Biochemist: The target is a GYD domain protein from Actinomycetes: MPTFVYLGNYTASGLEGAMRDGFESRVTAVSDLLEAHGGKLLQMGFCLGEYDFVIVADVPDRKTALIAPMVAGAAGTVSVSTIELISAIEMSEVASMAKSSDFRVAGSGGN

The starting minibinder is: SSFLDLEGMTKEQIISLAKFALAFVGDEEVREALRALLEMMEEPGTTPEEAREGLAEVLDMVRARAEERRREQGH

In silico complex, binder last:
Amino acid sequence: MPTFVYLGNYTASGLEGAMRDGFESRVTAVSDLLEAHGGKLLQMGFCLGEYDFVIVADVPDRKTALIAPMVAGAAGTVSVSTIELISAIEMSEVASMAKSSDFRVAGSGGN
Amino acid sequence: SSFLDLEGMTKEQIISLAKFALAFVGDEEVREALRALLEMMEEPGTTPEEAREGLAEVLDMVRARAEERRREQGH
């Protein structure tokens, strides 16, 4: 199951809402959404600076991984960067393919 | 209709998404709509189709209200 990292920032209104409602409810909402869609929250933390929060989760596929950031972003309370992690094993396989492949001959057998 | 394709989601998945949206929406009218929708969806007689339609309408409100708020803050 792929792992995703969400790097987020609150807008002014989003931070005000979180301060009013409590940050624990945000963690619960994220965890419950992931569980309902076959995922798992691995870690969620809050920080101030370049990013305000970080979420690390196992999510079954890309479409599922994009639901939460689209809803939250459309609400105008956060901005989120979504990062799919690629395993070290998979990265090594890609490197081997790149070393041994001739990408310039793509389509030579197709009409 | 909605900016999200909710087709294929179970009622439980739609409920969880509505609860998530409620945690991240600041607009009180939209929050009230989400609470009413959650109350309706938690009744055993509500079909997945009714739940999807209800959530799609509320999520469209989320986008519309957020865009209106940005324009007001940009003045």

Structural biologist: All structures and binding changes here are computed predictions, not measurements.

Biochemist: I only have budget for variants that improve binding. Does mutating the binder from E to Y at position 12 and L to Y at position 59 qualify?

Structural biologist: It doesn't; predicted binding drops sharply. Binder E12 grazes target A36, and binder L59 rests on target V71. The variant has no reliable placement, so crowding by tyrosine is only a guess.

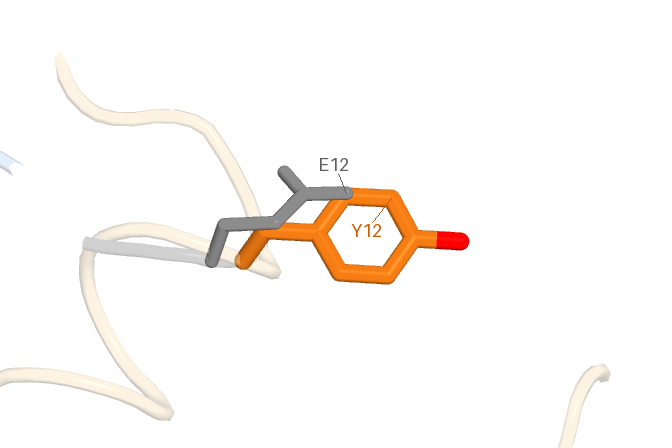
E to Y at position 12 on the earlier pose, old side chain gray and new orange, with no target residue (otherwise blue) near enough to draw. Dashes in these pictures mark polar contacts in a single prediction; the text counts only contacts that most of the models share.

Biochemist: What is your verdict on F to I at position 20, V to L at 62, A to M at 66 and R to K at 70?

Structural biologist: Strongly unfavourable; modelled binding falls, with no dependable pose. Binder F20 sits among target A29, V30, L33, A68, V71 and A72, a hydrophobic pocket that isoleucine may underfill.

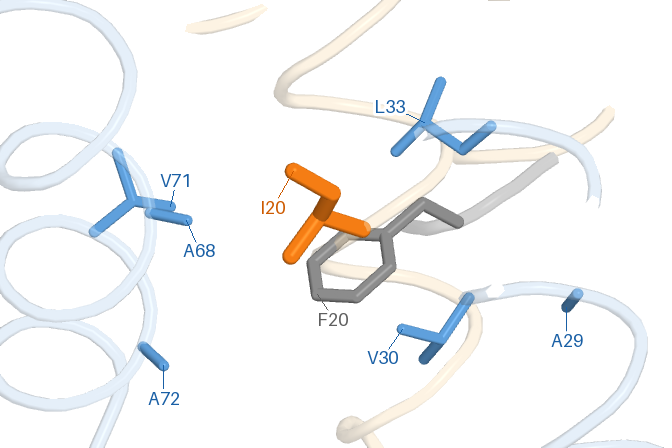
F to I at position 20, with target V30, L33 and V71.

Biochemist: How do F to M at position 20, A to M at 21 and R to Y at 31 alter recognition?

Structural biologist: Predicted recognition worsens greatly, and the pose becomes uncertain. The binder gives up both its pocket ring and R31, which forms a salt bridge with target D21. Either loss could matter.

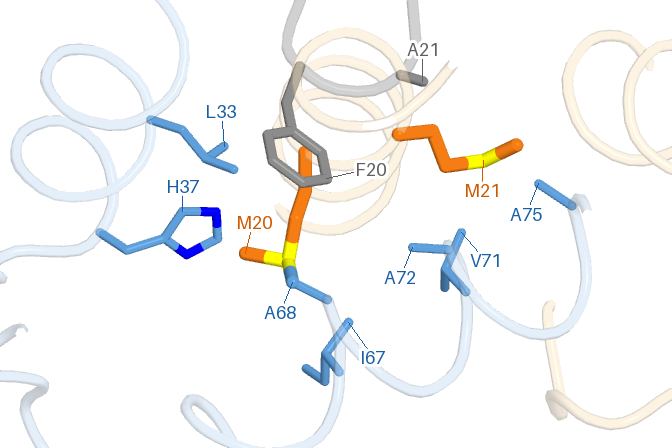
F to M at position 20 and A to M at 21, with target L33, V71 and A75.

Biochemist: Would L to F at position 17, F to L at 20 and F to A at 24 loosen the hold?

Structural biologist: Yes, the predicted hold loosens greatly, leaving no trustworthy pose. Beforehand, binder L17 meets target L33 and I67, while binder F24 lies against target R26, V30, A72 and V78. Shrinking both F20 and F24 probably sacrifices much buried surface.

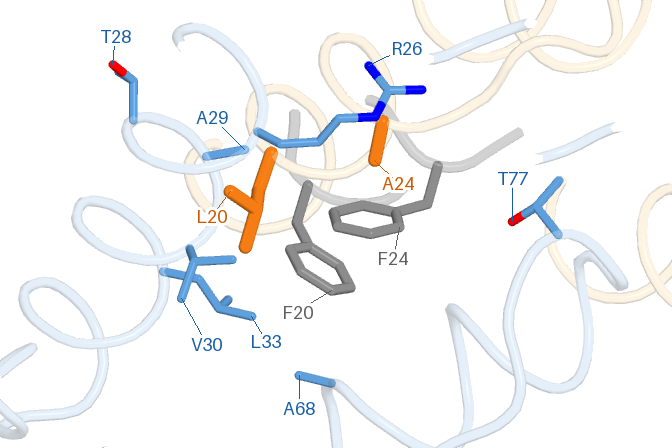
F to L at position 20 and F to A at 24 on the earlier pose, with target R26, V30 and L33.

Biochemist: Do L to I at position 4, M to Y at 9, S to E at 16 and R to H at 31 merit my budget?

Structural biologist: They don't; computed binding goes down, and placement is unclear. The original residues meet target M70, H37 and I67, L33, and D21, respectively. Glutamate may suit the greasy L33 poorly, and histidine is a doubtful salt-bridge partner.

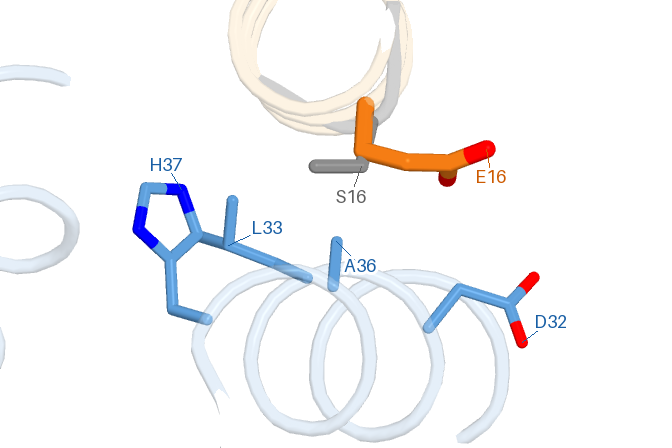
S to E at position 16, with target D32, L33 and A36.

Biochemist: How would you judge M to W at position 9 with S to A at 16?

Structural biologist: Favourable; predicted binding rises, and this becomes the working design. Binder position 9 still meets target H37 and I67, and position 16 target L33. A broad ring and a nonpolar methyl may suit these surfaces better, though their contributions can't be separated. Binder R69 also gains hydrogen bonds to the backbone of target A74 and A75.

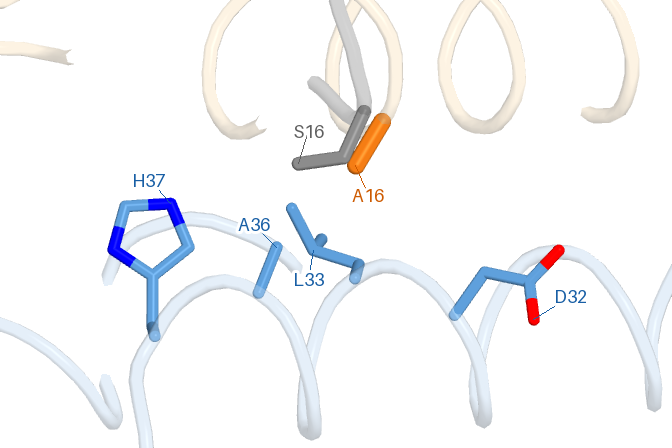
S to A at position 16, with target L33, A36 and H37.

Biochemist: What happens to recognition with W to S at position 9, Q to F at 13, A to R at 16 and V to M at 25?

Structural biologist: It is predicted to worsen badly, with no settled pose. Serine lacks tryptophan's surface, and phenylalanine's side chain can't reproduce binder Q13's hydrogen bond to the backbone of target A36. Arginine may also crowd target L33.

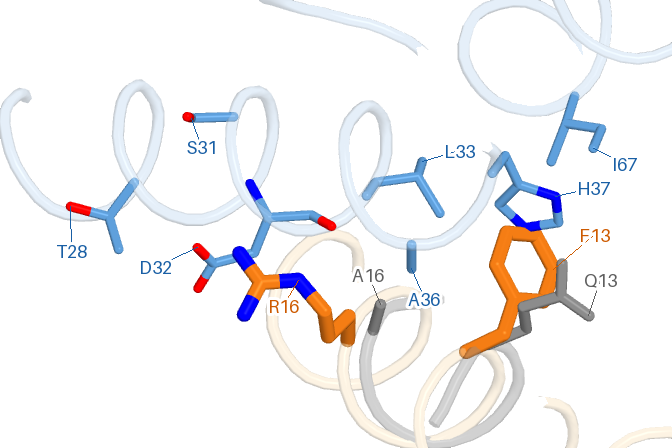
A to R at position 16 and Q to F at 13 on the earlier pose, with target D32, L33 and A36.

Biochemist: Would you expect F to L at position 20 and F to W at 24 to weaken the grip?

Structural biologist: Yes, the modelled grip is much weaker and the pose unreliable. Both residues remain hydrophobic, so their sites around target V30 and A72 probably demand a particular shape too.

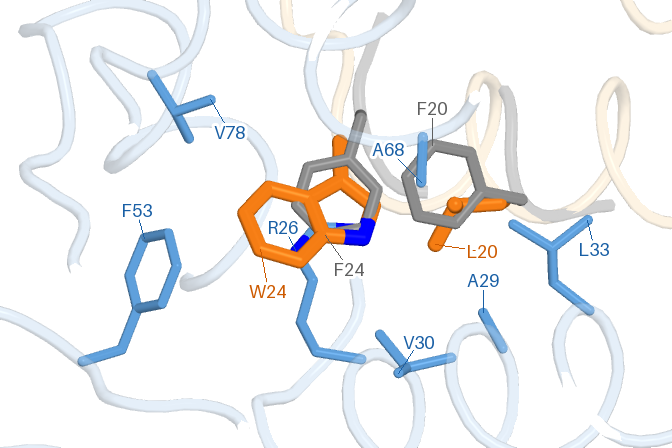
F to W at position 24 and F to L at 20, with target R26, V30 and V78.

Biochemist: Should I fund F to E at position 3, R to P at 31, L to R at 59 and R to V at 69?

Structural biologist: No; predicted binding falls steeply, without a clear pose. Binder F3 and L59 both touch target V71, where charges are probably unwelcome. The side chains bonding to target D21, A74 and A75 disappear, and proline may disturb the binder's second helix.

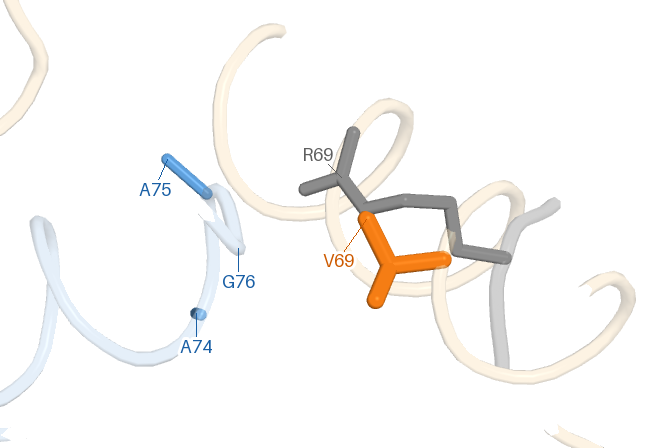
R to V at position 69, with target A74, A75 and G76.

Biochemist: Your verdict on A to E at position 23, G to A at 26, M to R at 40 and R to K at 63?

Structural biologist: Favourable; computed binding improves, and all four join the working design. Binder E23 keeps the backbone hydrogen bond to target R26, and now lies against target S25 and R26 and hydrogen-bonds to S25. That may outweigh the nearby negative charge of target D21, the loss of binder R69's hydrogen bonds, and binder F20's lost contact with target A29. Binder A26 only brushes the target, and positions 40 and 63 make no lasting contact.

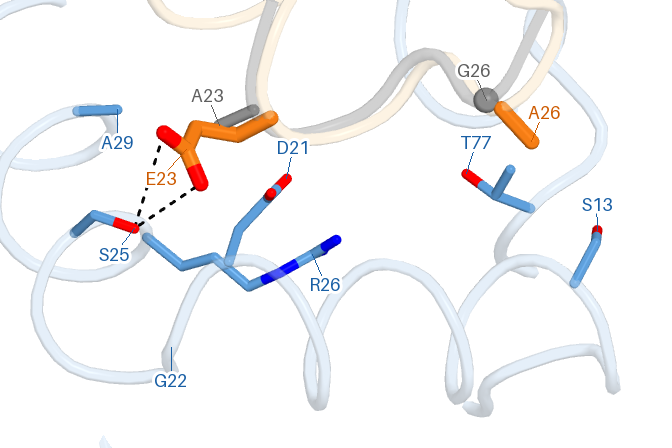
A to E at position 23 and G to A at 26, with target D21, S25, R26 and T77.

Biochemist: How do W to Y at position 9 and F to I at 20 affect recognition?

Structural biologist: Modelled recognition is far poorer, with no convincing pose. Both side chains shrink, plausibly covering less of target H37 and I67 and leaving space in the pocket.

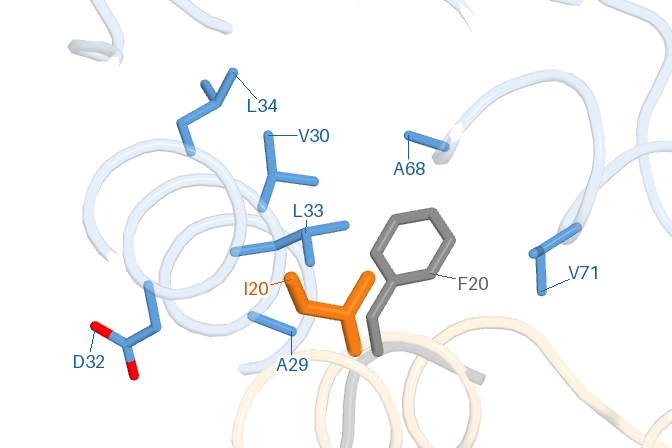
F to I at position 20 on the earlier pose, with target V30, L33 and A68.

Biochemist: Do L to Y at position 4, Q to E at 13 and F to N at 20 loosen the hold?

Structural biologist: Yes, the predicted hold loosens drastically, and placement is uncertain. Binder L4 only skims the target, so likelier causes are polar asparagine in the hydrophobic pocket and a new charge beside target A36.

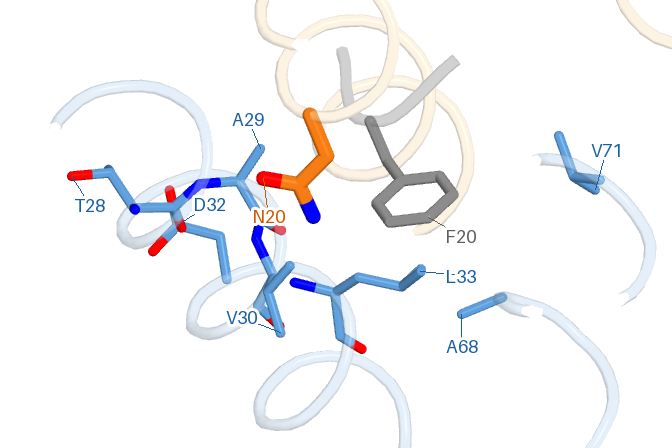
F to N at position 20 on the earlier pose, with target V30, L33 and V71.

Biochemist: Does a round with E to K at position 12, I to L at 14 and L to I at 38 qualify for my budget?

Structural biologist: It qualifies; predicted binding goes up, and the working design takes all three. The contacts don't readily explain why: position 12 still grazes target A36, and the others have no stable target contact. Elsewhere, binder A66 settles onto target A75, while binder L17 and V62 lose target I67 and A74, respectively.

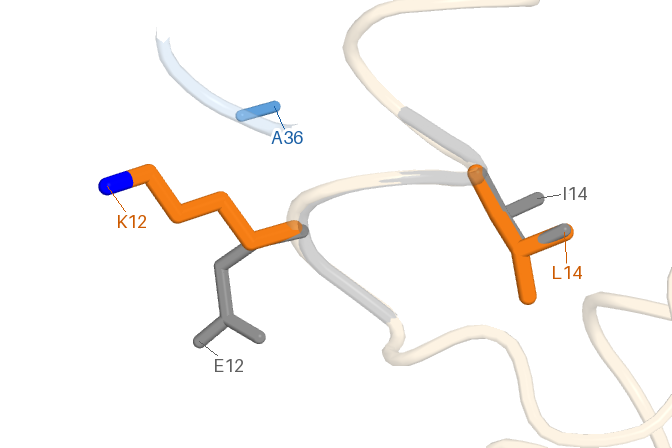
E to K at position 12 and I to L at 14, with target A36.

Biochemist: How do you rate L to M at position 4, E to T at 23 and A to E at 36?

Structural biologist: Unfavourable; expected binding declines. Binder T23 keeps the contacts with target R26 but loses those with S25, perhaps because it is shorter. Binder M4 gains target V71 as binder F3 loses it, and position 36 still makes no firm contact.

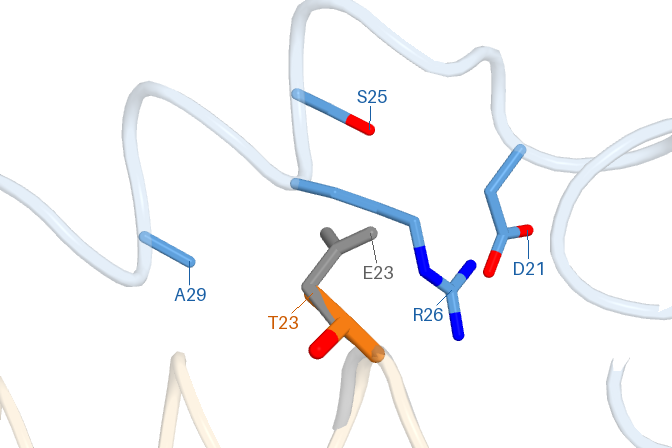
E to T at position 23, with target S25 and R26.

Biochemist: How does recognition respond to L to M at position 17, F to M at 20, A to K at 21 and R to I at 31?

Structural biologist: It worsens greatly in the prediction, which offers no secure pose. The pocket ring and the salt bridge to target D21 are gone, and lysine may bring charge close to the nonpolar target V71.

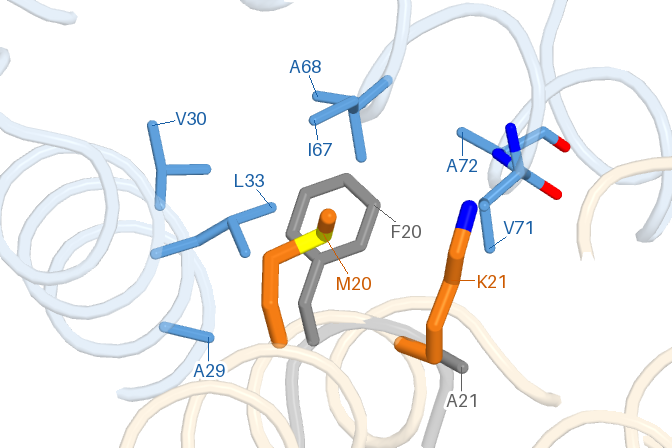
F to M at position 20 and A to K at 21 on the earlier pose, with target L33, V71 and A72.

Biochemist: Would L to Q at position 17, K to L at 19, F to V at 24 and R to W at 69 slacken the hold?

Structural biologist: Yes, the computed hold is far looser. Binder Q17 keeps target L33 but loses V71. Binder V24 keeps target A72 and the backbone bond to T77, but no longer reaches R26 or V78. Binder L19 makes no stable contact, and binder E23 stops packing against target R26. New contacts, from binder W69 to target S13 and binder F20 and E23 to target A29, apparently don't compensate.

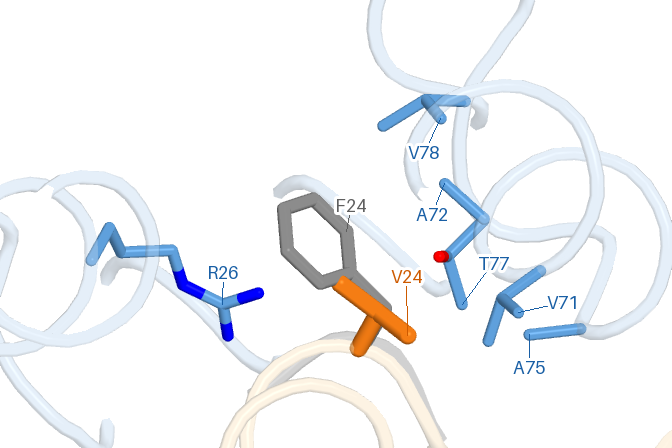
F to V at position 24, with target R26, A72, T77 and V78.

Biochemist: Which design is best overall?

Structural biologist: The one carrying the mutations from rounds six, ten and thirteen, predicted to bind far better than the start: SSFLDLEGWTKKQLIALAKFALEFVADEEVREALRALIERMEEPGTTPEEAREGLAEVLDMVKARAEERRREQGH

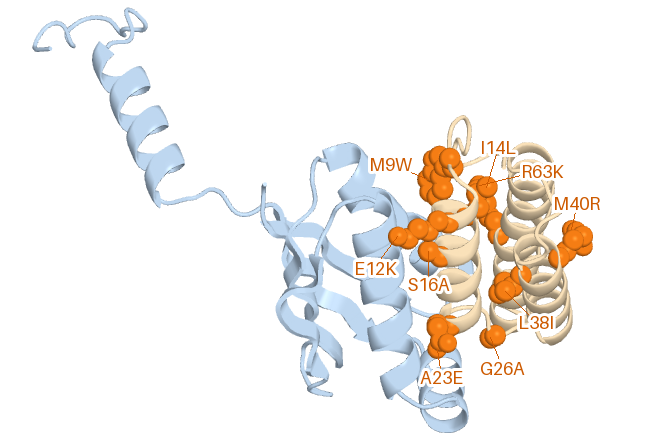
The final complex, target pale blue and binder pale orange, with side chains that differ from the start as orange spheres.

Biochemist: What does this target want from a binder?

Structural biologist: The predictions favor phenylalanine at binder position 20, among target V30, L33, A68, V71 and A72, and at 24, against target R26, A72 and V78. Around these they favor nonpolar binder residues: broad W9 on target H37 and I67, small A16 and aliphatic L17 on target L33, F3 around target V71, and V62 and A66 on target A75. Polar links come from binder Q13, E23 and R31, reaching target A36's backbone, S25 and D21, respectively.

They disfavor replacing either central phenylalanine, giving up the salt bridge, or putting polar side chains against the hydrophobic patch. Every round combines mutations, so each single-position preference remains an inference.